# Refining an Antibody Fv Against a Cupin-Domain Protein, One Substitution at a Time

The target is an (S)-ureidoglycine aminohydrolase cupin domain-containing protein from Aureimonas, and the binder is an antibody Fv made of a VH and a VL chain, each numbered sequentially.

Target: MTMPIFNISDDIDLTPAMPAQGREGGSYRRQIWQDSTENGTIIAVWKAESGIYNYPGRDLEETFVVVEGEAIYSQADETPVTIGPGTIVSIAKGVPSRLEILSPFRKLATVIPKP

Starting design: VH: EVQLQESGPSLVKPSQTLSLTCSVTGDSITSDFWSWIRKFPGNKLEYMGYITRKGSTYYHPSLKSRISITRDTSKNQHYLQLSSVTTEDTATYYCANKHLQYWGEGTLVTVSA VL: DIVLTQSPATLSVTPGDSVSLSCRASQSVYRYLHWYQQKSHESPRLLIKYADELVSGIPSRFSGSGSGTDFTLSINSVETEDFGMYFCQQDWDLPSTFGGGTKLEIK

Here is the predicted structure of the unmutated complex.
């Protein structure tokens, strides 16, 4: 079995994801890999155009690192902060979050669908 | 040091298109998102819409059929066009950045026969 | 659309008084609530962003508090240059909306 090797900077086949507020589209996602174990950990790339992306509290955990771009980011009632390349964010189960994407943005995410 | 200045006609007849220019100095318009806000008689403010760094736009739903926000990066200007105006479009029009940190001086536009 | 209700509509005070202005949202805007001052014949000026962050260059007598649906702008010891209109604005959801304003005037 050939080991999957992927460069995060590649412009790959992404499929539409959560739309930005007030329009159709705006973000795109590709699942790169999923562990076949009980918790089914997912590795995915998310790419977004400028816009606001509101996530309700989800029944999953997510950790992501910003690879490209800048955003204003907040969780729940926390004070919003600017994030950029190298920033690591961890989102606990049930915690709502918001990304206001300011420039072409790319993150690598690890998702645990059944924490 | 970022400064914004609106320009355009102060009187527009009903059914015509209102056209305003925002001139930006002190920074490139490609470094931020740019917006238009209007203030009606009686102190009601309305966020009309904005244009992104890549030229995509957002418009207030009530204006979507009549509004256009564009830009010219070589002139460092962005523009508002509002078609089919009525007297209800009489307001002071401001240009600003998206997060409303920088505001122009405002220009009163009266729509009257 | 998210409705912002400001109260009172008019607040008459003497310089030196401390005051609080209220803004209430029709649904949670979390901390995405900002405060502006507009004096006669001037453009609005951003005072407070994200509910409680004082903008650089704004006097420390201004402060903000709240989250979710209930927000307050406080002015400790009002000065004569503080009279004018005060607006709140949310940018949690599109369209971004403003409150109807509070007029701060001399008693």
């Amino acid at each position: 079995m050939t080991m999957p090797i992927f460069n995060i900077s590649d412009d790959i086949d992404l499929t539409p994801a959560m739309p930005a507020q007030g329009r159709e589209g705006g973000s795109y996602r590709r699942q790169i890999w999923q562990d076949s174990t009980e918790n089914g950990t997912i590795i995915a790339v998310w790419k977004a155009e400028s816009g606001i992306y509101n996530y309700p509290g989800r029944d999953l955990e997510e950790t992501f690192v910003v690879v490209e771009g800048e955003a204003i980011y907040s969780q729940a009632d926390e004070t919003p902060v600017t994030i950029g390349p190298g920033t690591i964010v961890s989102i606990a189960k049930g915690v709502p979050s918001r990304l206001e994407i300011l420039s072409p943005f790319r993150k690598l995410a690890t998702v645990i669908p059944k924490p | 040091e970022v400064q914004l200045q609106e320009s355009g006609p102060s009187l527009v007849k009903p059914s015509q298109t209102l056209s305003l220019t925002c001139s930006v100095t002190g920074d490139s318009i490609t470094s931020d998102f740019w917006s238009w806000i209007r203030k009606f008689p009686g102190n009601k403010l309305e966020y009309m819409g904005y244009i992104t760094r890549k030229g995509s736009t957002y418009y207030h739903p009530s204006l979507k059929s009549r509004i256009s926000i564009t830009r010219d990066t070589s002139k460092n200007q962005h523009y508002l066009q509002l078609s089919s105006v009525t007297t209800e479009d009489t307001a002071t029009y401001y240009c600003a950045n998206k997060h409303l940190q920088y505001w122009g001086e405002g220009t009163l536009v009266t729509v009257s026969a | 659309d998210i409705v912002l209700t400001q109260s009172p509509a008019t607040l008459s005070v003497t310089p030196g008084d401390s005051v609080s202005l209220s803004c209430r949202a029709s649904q949670s805007v979390y901390r995405y609530l900002h405060w502006y001052q507009q004096k006669s014949h001037e453009s609005p000026r951003l005072l407070i962003k994200y509910a409680d962050e004082l903008v650089s260059g704004i006097p420390s007598r201004f402060s903000g508090s709240g989250s979710g649906t209930d927000f307050t702008l406080s002015i400790n010891s009002v000065e004569t240059e503080d009279f004018g209109m005060y607006f709140c604005q949310q940018d949690w959801d599109l369209p971004s909306t403003f409150g109807g304003g509070t007029k701060l005037e001399i008693k």

The complexes were predicted by computer and the effects on binding judged from those predictions; nothing here was measured.

## VH F33 and VL Y32, in CDR-H1 and CDR-L1

The first variant joined VH F33H + VL Y32K. The short version: likely much worse binding, so the starting design stayed the best design so far. VH F33 had packed against target S50 and L102, while VL Y32 had hydrogen-bonded to target S74 and R98 and packed on S74, P80 and R98. The model could not place the variant reliably, so its new contacts are unknown. Lysine would bring a positive charge toward the positive target R98, a plausible problem, but the two substitutions cannot be separated.

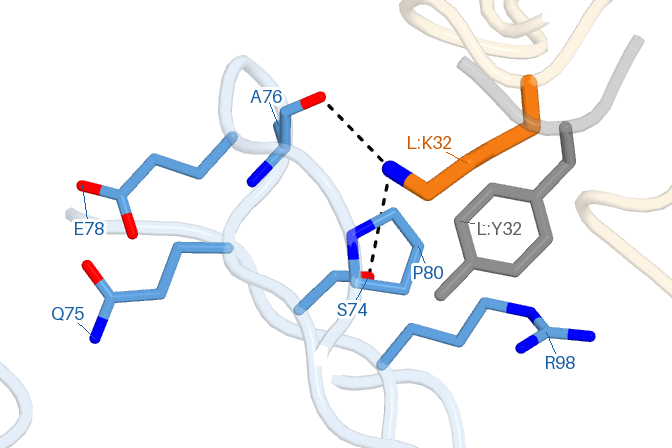
VL Y32K near target S74, P80 and R98, with the old side chain in gray, the new one in orange and the target's residues in blue. These views use one predicted model apiece and draw its polar contacts as dashes; the text counts only contacts that most of the models share.

The next variant changed the same light-chain position alone, VL Y32E. In this model, the substitution appears to leave the binder much worse at binding the target, and it was dropped. Glutamate's charge is opposite to that of target R98, yet this was no rescue. Again the pose was unreliable; a likely reason is that glutamate has no aromatic ring to replace the tyrosine's packing.

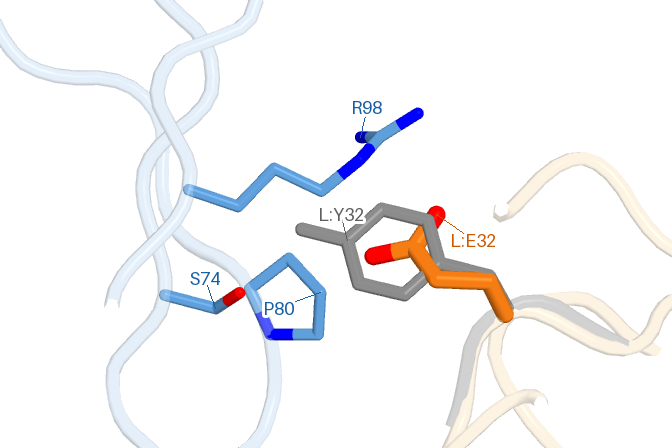
VL Y32E near target S74, P80 and R98, laid onto the pose of the earlier design.

## VH K98 and VL E53, in CDR-H3 and CDR-L2

VH K98V + VL E53K against the target: strongly unfavorable, by prediction. The best design so far was unchanged. VH K98 had formed a salt bridge with target E100, whereas VL E53 only grazed target T79. Valine has no charge to offer E100, which may explain much of the loss, though the variant had no dependable pose and VL E53K could have contributed.

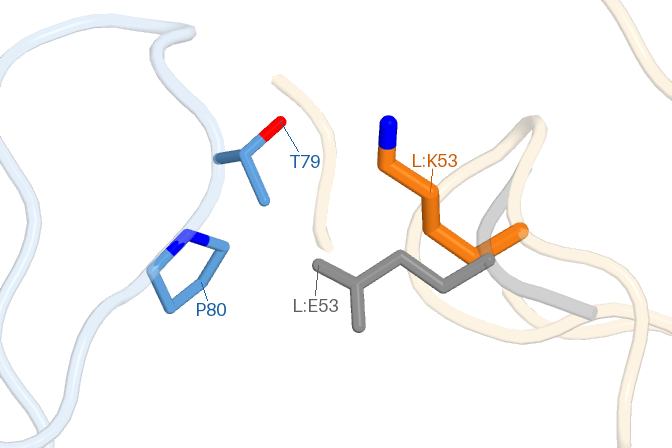
VL E53K near target T79 and P80.

## VH S56 and VL W92, in CDR-H2 and CDR-L3

What was modeled next was VH S56T + VL W92Y, and the pair appears to enhance binding to the target. It became the best design so far. VL Y92 kept what W92 had: packing on target N54 and R98, and a hydrogen bond from its own backbone to R98. VH S56 had scarcely met target R23, and T56 made no steady contact. Elsewhere, VH K54 gained a salt bridge with target E49, while VL Y32 lost its hydrogen bond to R98. The added salt bridge may have helped, but the gain belongs to the pair.

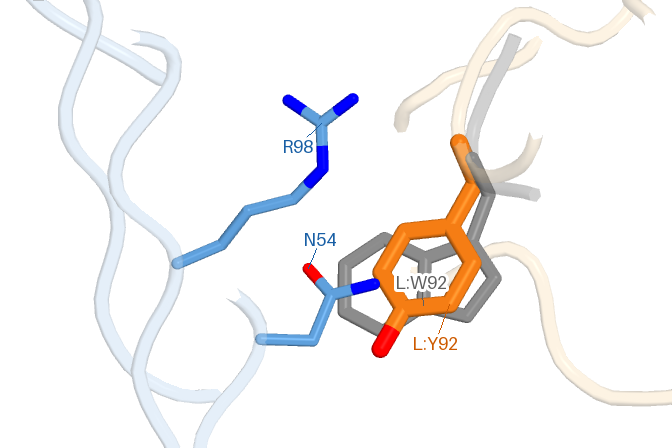
VL W92Y near target N54 and R98.

## VH D32 and the CDR-L3 residues D91 and L94

As a result of VH D32N, predicted affinity holds. The substitution was not carried forward. Neither aspartate nor asparagine at this CDR-H1 position had a steady target contact, so removing the charge probably mattered little.

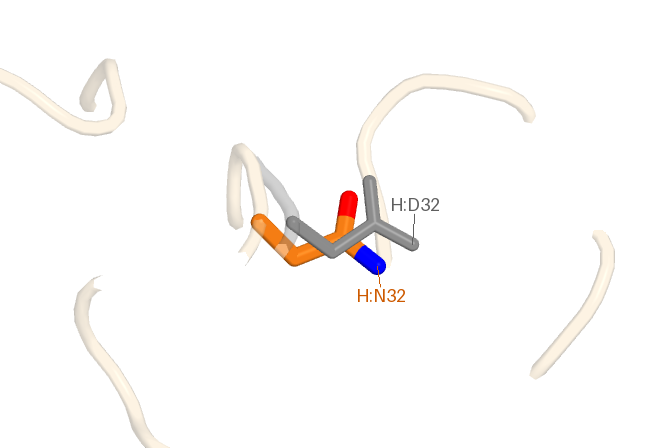
VH D32N, with no target residue close enough to be drawn.

The following variant carried VL D91Y + VL L94H. The short version: likely no real change in binding, and the best design so far stood. VL Y91 kept the backbone hydrogen bond to target R98 that D91 had made, and added packing on target I52. VL L94 had packed on target Q21 and I52; H94 only brushed G22 and I52. Away from the substitutions, VH R53 gained a hydrogen bond to the backbone of target L102 as VH K54 lost its salt bridge with E49. These gains and losses may simply have offset each other.

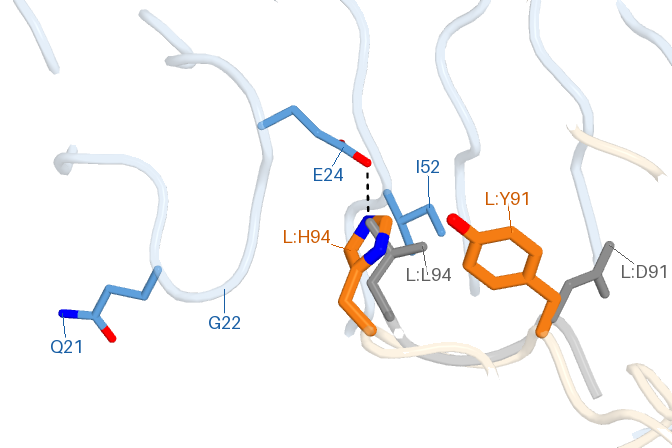
VL D91Y and VL L94H near target Q21, G22, E24 and I52.

## VH Y50, with VL Y32 and VL Y30

In this model, VH Y50I appears to leave the binder much worse at binding the target, and it was set aside. VH Y50, in CDR-H2, had no steady target contact to lose, and the variant's placement was too uncertain to compare. The contacts therefore do not explain the result; an indirect effect on the binder's own shape is possible.

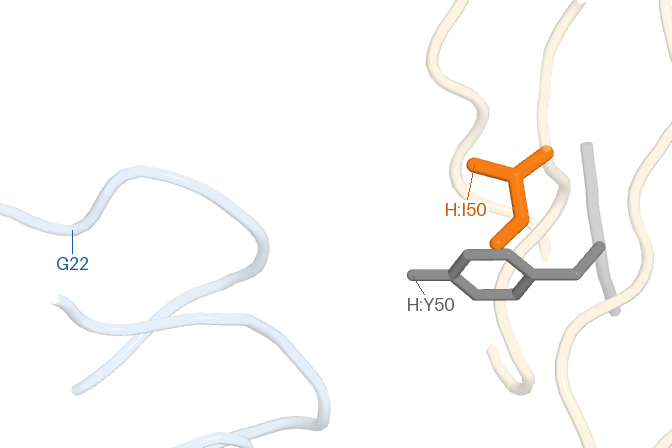
VH Y50I, with target G22 nearby.

VH Y50R + VL Y32F against the target: again strongly unfavorable, by prediction. The best design so far remained in place. VL Y32 had hydrogen-bonded to target S74 and packed on S74, P80 and R98. Phenylalanine keeps the ring but lacks the hydroxyl, so it cannot make that side-chain hydrogen bond. Because VH Y50 changed too and the pose was unreliable, the blame cannot be assigned.

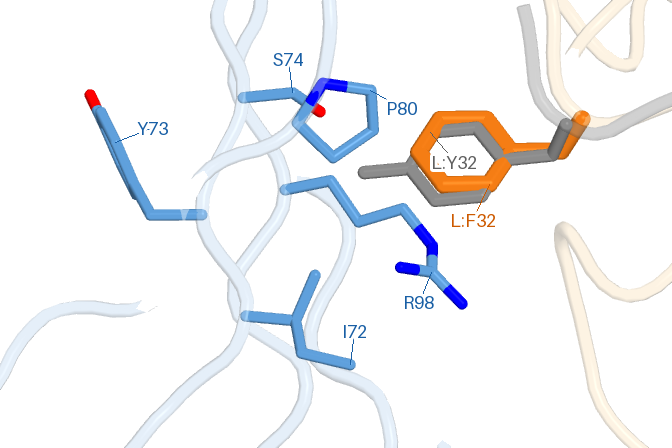
VL Y32F near target S74, P80 and R98.

What was modeled next was VL Y30L alone, and it appears to impair binding to the target severely. It was not kept. VL Y30, in CDR-L1, had packed on target A76. Leucine is also hydrophobic, but it is smaller and not aromatic, which may be why it was a poor stand-in; with no trustworthy pose, the new contacts cannot be checked.

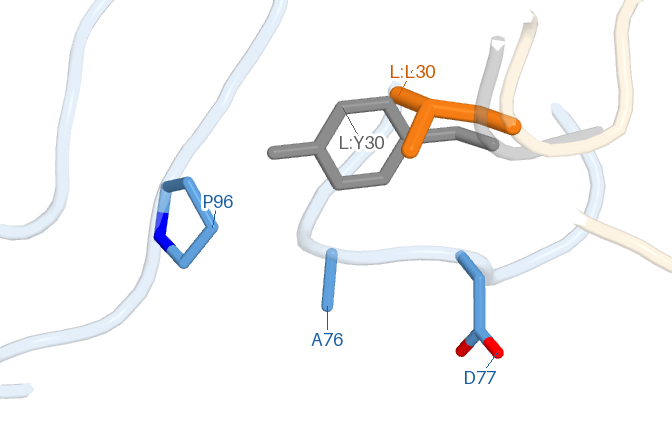
VL Y30L near target A76, D77 and P96.

## VH K98 again, and VL D93 with VL L94

As a result of VH K98R, predicted affinity increases, and this became the best design so far. The new VH R98 kept the salt bridge with target E100, although it also sat near the target's own R98, a like charge. Arginine keeps the positive charge on a larger side chain, which may suit E100 well enough to outweigh that neighbor.

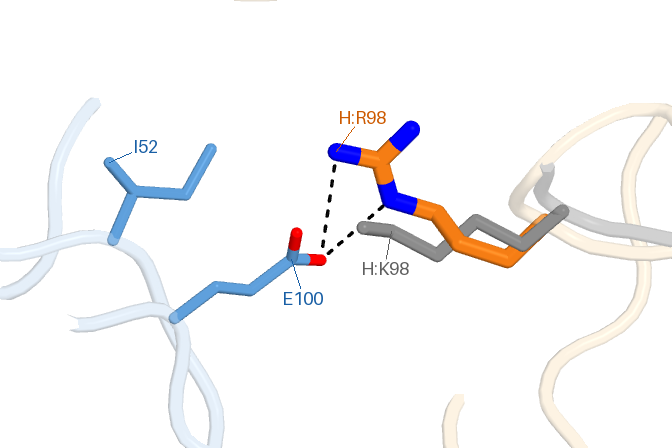
VH K98R near target I52 and E100.

The next variant combined VL D93A + VL L94P. The short version: likely no real change in binding, so neither was adopted. VL D93 had hydrogen-bonded to target Q21 and N54, and A93 merely skimmed N54. VL P94 kept the packing on I52 but lost L94's backbone hydrogen bond to Q21. Meanwhile VH Y58 gained packing on target S50 and a hydrogen bond to its backbone, and VH R53 exchanged a salt bridge with E70 for a hydrogen bond to the backbone of L102. The new heavy-chain contacts may have made up for the light-chain losses.

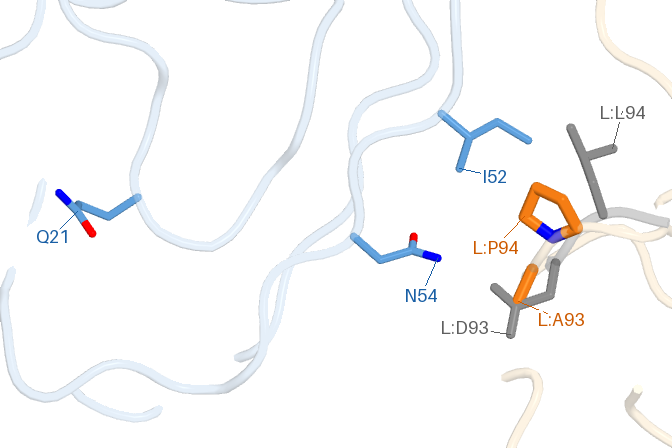
VL D93A and VL L94P near target Q21, I52 and N54.

## VL R31 and VL Y50, in CDR-L1 and CDR-L2

In this model, VL R31S + VL Y50V appears to leave the binder much worse at binding the target. The best design so far did not change. VL R31 had packed on target D77 and E78 and hydrogen-bonded to T79; S31 made only slight contact with D77, E78 and P80. VL V50 still packed on P80, as Y50 had. Losing a long, positive side chain beside two acidic residues is a likely cause, though the pair was not separated.

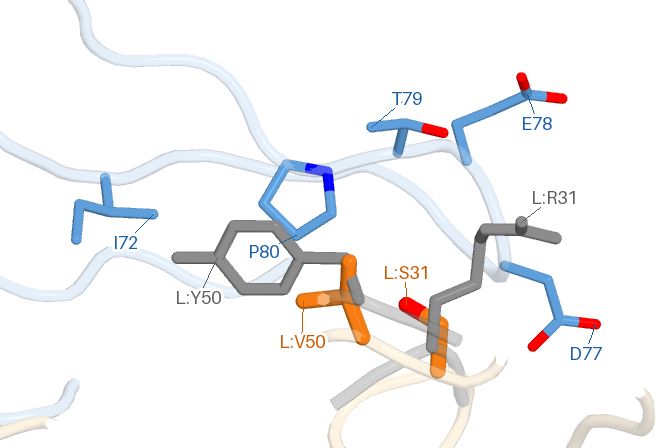
VL R31S and VL Y50V near target D77, E78, T79 and P80.

VH T56G + VL Y50I against the target: no clear effect predicted, and the pair was left behind. VH T56 had hydrogen-bonded to target R23, while G56, with no side chain, only came near E24. VL I50 kept the packing on P80, and VL R31 lost its hydrogen bond to T79. Retained hydrophobic contact at P80 may have limited the damage.

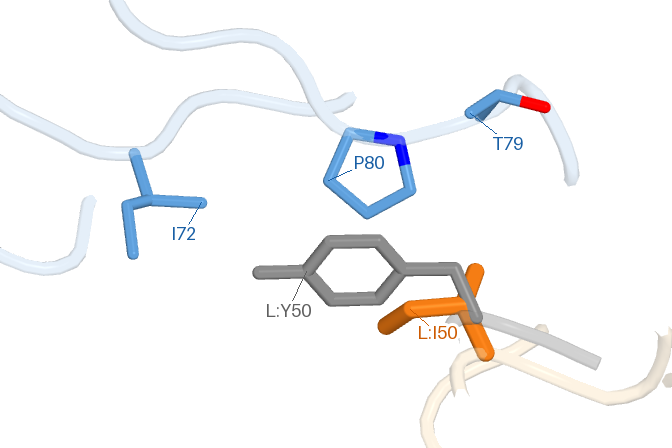
VL Y50I near target T79 and P80.

## VH T52 and VL V55, in CDR-H2 and CDR-L2

What was modeled next was VH T52D + VL V55E, and the pair appears to enhance binding to the target by a large margin. It became the best design so far. VH T52 had packed on target S50, whereas D52 hydrogen-bonded to it. VL position 55 had no steady target contact before or after. VH T56 also gained packing on R23 and VL Y30 on D77, while VH R53 lost its salt bridge with E70. The new polar contact at S50 is a plausible contributor, but VL V55E was never tested apart.

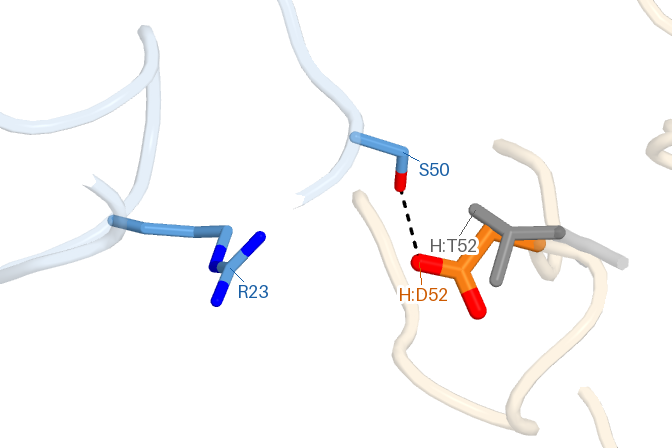
VH T52D near target R23 and S50.

## The light-chain loops: VL Y30, R31, Y32, Y50 and L94

As a result of VL Y32S, predicted affinity decreases, and the substitution was rejected. Y32's hydrogen bond to target S74 and its packing on S74, P80 and R98 gave way to a faint contact with R98. VL Y30 also lost its packing on D77. Serine keeps a hydroxyl but is probably too small to fill the tyrosine's place.

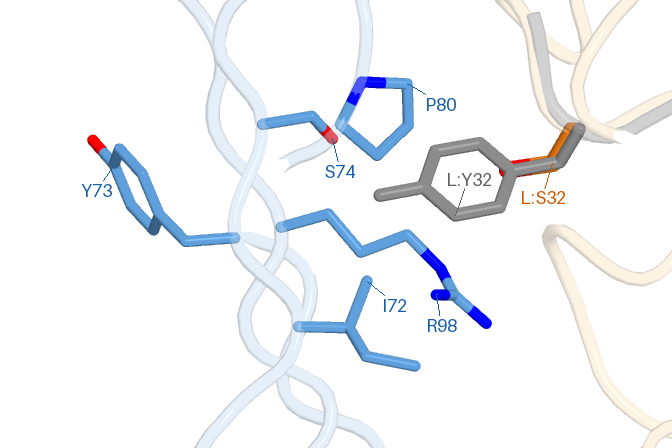
VL Y32S near target S74, P80 and R98.

The following variant was VL R31Y + VL Y50V. The short version: likely much worse binding, and the best design so far held its place. VL Y31 still packed on target D77 and E78 but lost R31's contacts with T79, including the hydrogen bond. VL V50 kept its packing on P80, and VL S67, a framework residue, lost its packing on D77. Tyrosine offers bulk without arginine's positive charge, a likely disadvantage beside D77 and E78, though VL Y50V may share the blame.

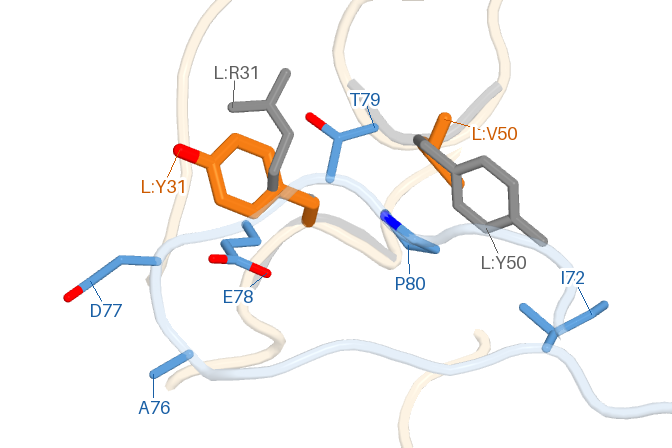
VL R31Y and VL Y50V near target D77, E78, T79 and P80.

In this model, VL L94I alone appears to leave the binder worse at binding the target, and it was discarded. The backbone hydrogen bond to target Q21 survived, but the side chain's packing moved from I52 to Q21. VL Y30 lost its packing on D77, and VL Y92 its backbone hydrogen bond to N54. Isoleucine is as greasy as leucine but shaped differently, which may account for the shift.

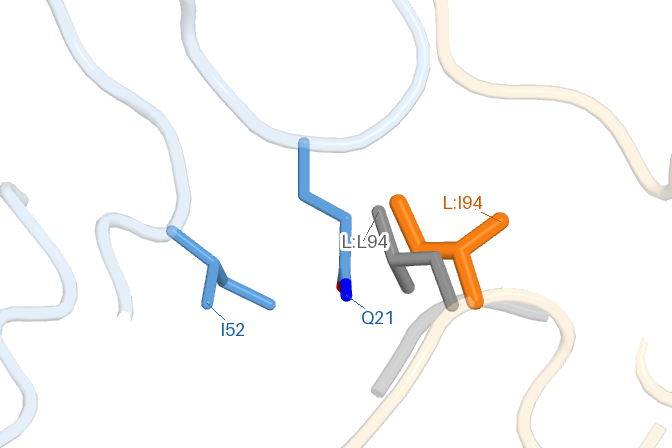
VL L94I near target Q21 and I52.

VL Y30K + VL Y32F against the target: unfavorable, by prediction, so the best design so far was retained. VL Y30 had packed on target A76, D77 and P96, and K30 barely reached them. VL F32 kept its packing on P80 and R98 but lost the hydrogen bond to S74. The lost aromatic packing and the missing hydroxyl are both plausible causes, and this pair cannot rank them.

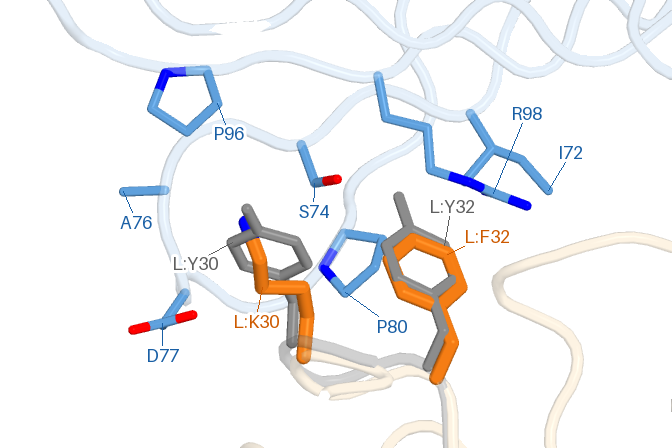
VL Y30K and VL Y32F near target S74, A76, D77, P80, P96 and R98.

The overall best design is therefore the starting Fv with VH T52D, S56T and K98R and VL V55E and W92Y, predicted to bind far better than the start.

Final design: VH: EVQLQESGPSLVKPSQTLSLTCSVTGDSITSDFWSWIRKFPGNKLEYMGYIDRKGTTYYHPSLKSRISITRDTSKNQHYLQLSSVTTEDTATYYCANRHLQYWGEGTLVTVSA VL: DIVLTQSPATLSVTPGDSVSLSCRASQSVYRYLHWYQQKSHESPRLLIKYADELESGIPSRFSGSGSGTDFTLSINSVETEDFGMYFCQQDYDLPSTFGGGTKLEIK

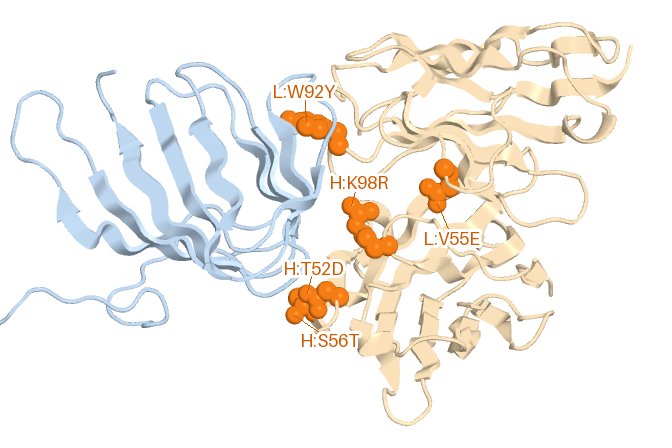
The whole final complex, with the target in pale blue, the binder in pale orange and the side chains that differ from the start as orange spheres.

## What this target wants from a binder

The predictions favor a tyrosine at VL 32, where ring and hydroxyl together meet target S74, P80 and R98. Lysine, glutamate, phenylalanine and serine all accompanied losses there, although only glutamate and serine were tested alone. They also favor tyrosine at VL 30, against A76, D77 and P96; leucine failed alone, and lysine failed in a pair.

Opposite target E100, VH 98 should be positively charged, with arginine preferred to lysine; valine came with a loss, in a pair. Arginine at VL 31 suits the acidic D77 and E78, but both replacements were tried alongside VL Y50V, so that lesson is tentative. At VL 50, hydrophobic contact with P80 seems useful: isoleucine was tolerated in a pair, while valine's own effect is unclear.

Aspartate at VH 52, facing S50, and tyrosine at VL 92, against N54 and R98, both arrived in improving pairs and deserve keeping with that caution. VL 94 is best left as leucine: isoleucine alone was worse, though histidine and proline were neutral in pairs. VH Y50 should also be left alone, even though it does not steadily touch the target.

Above all, the predictions advise against giving up the light chain's aromatic contacts or the positive charge facing E100.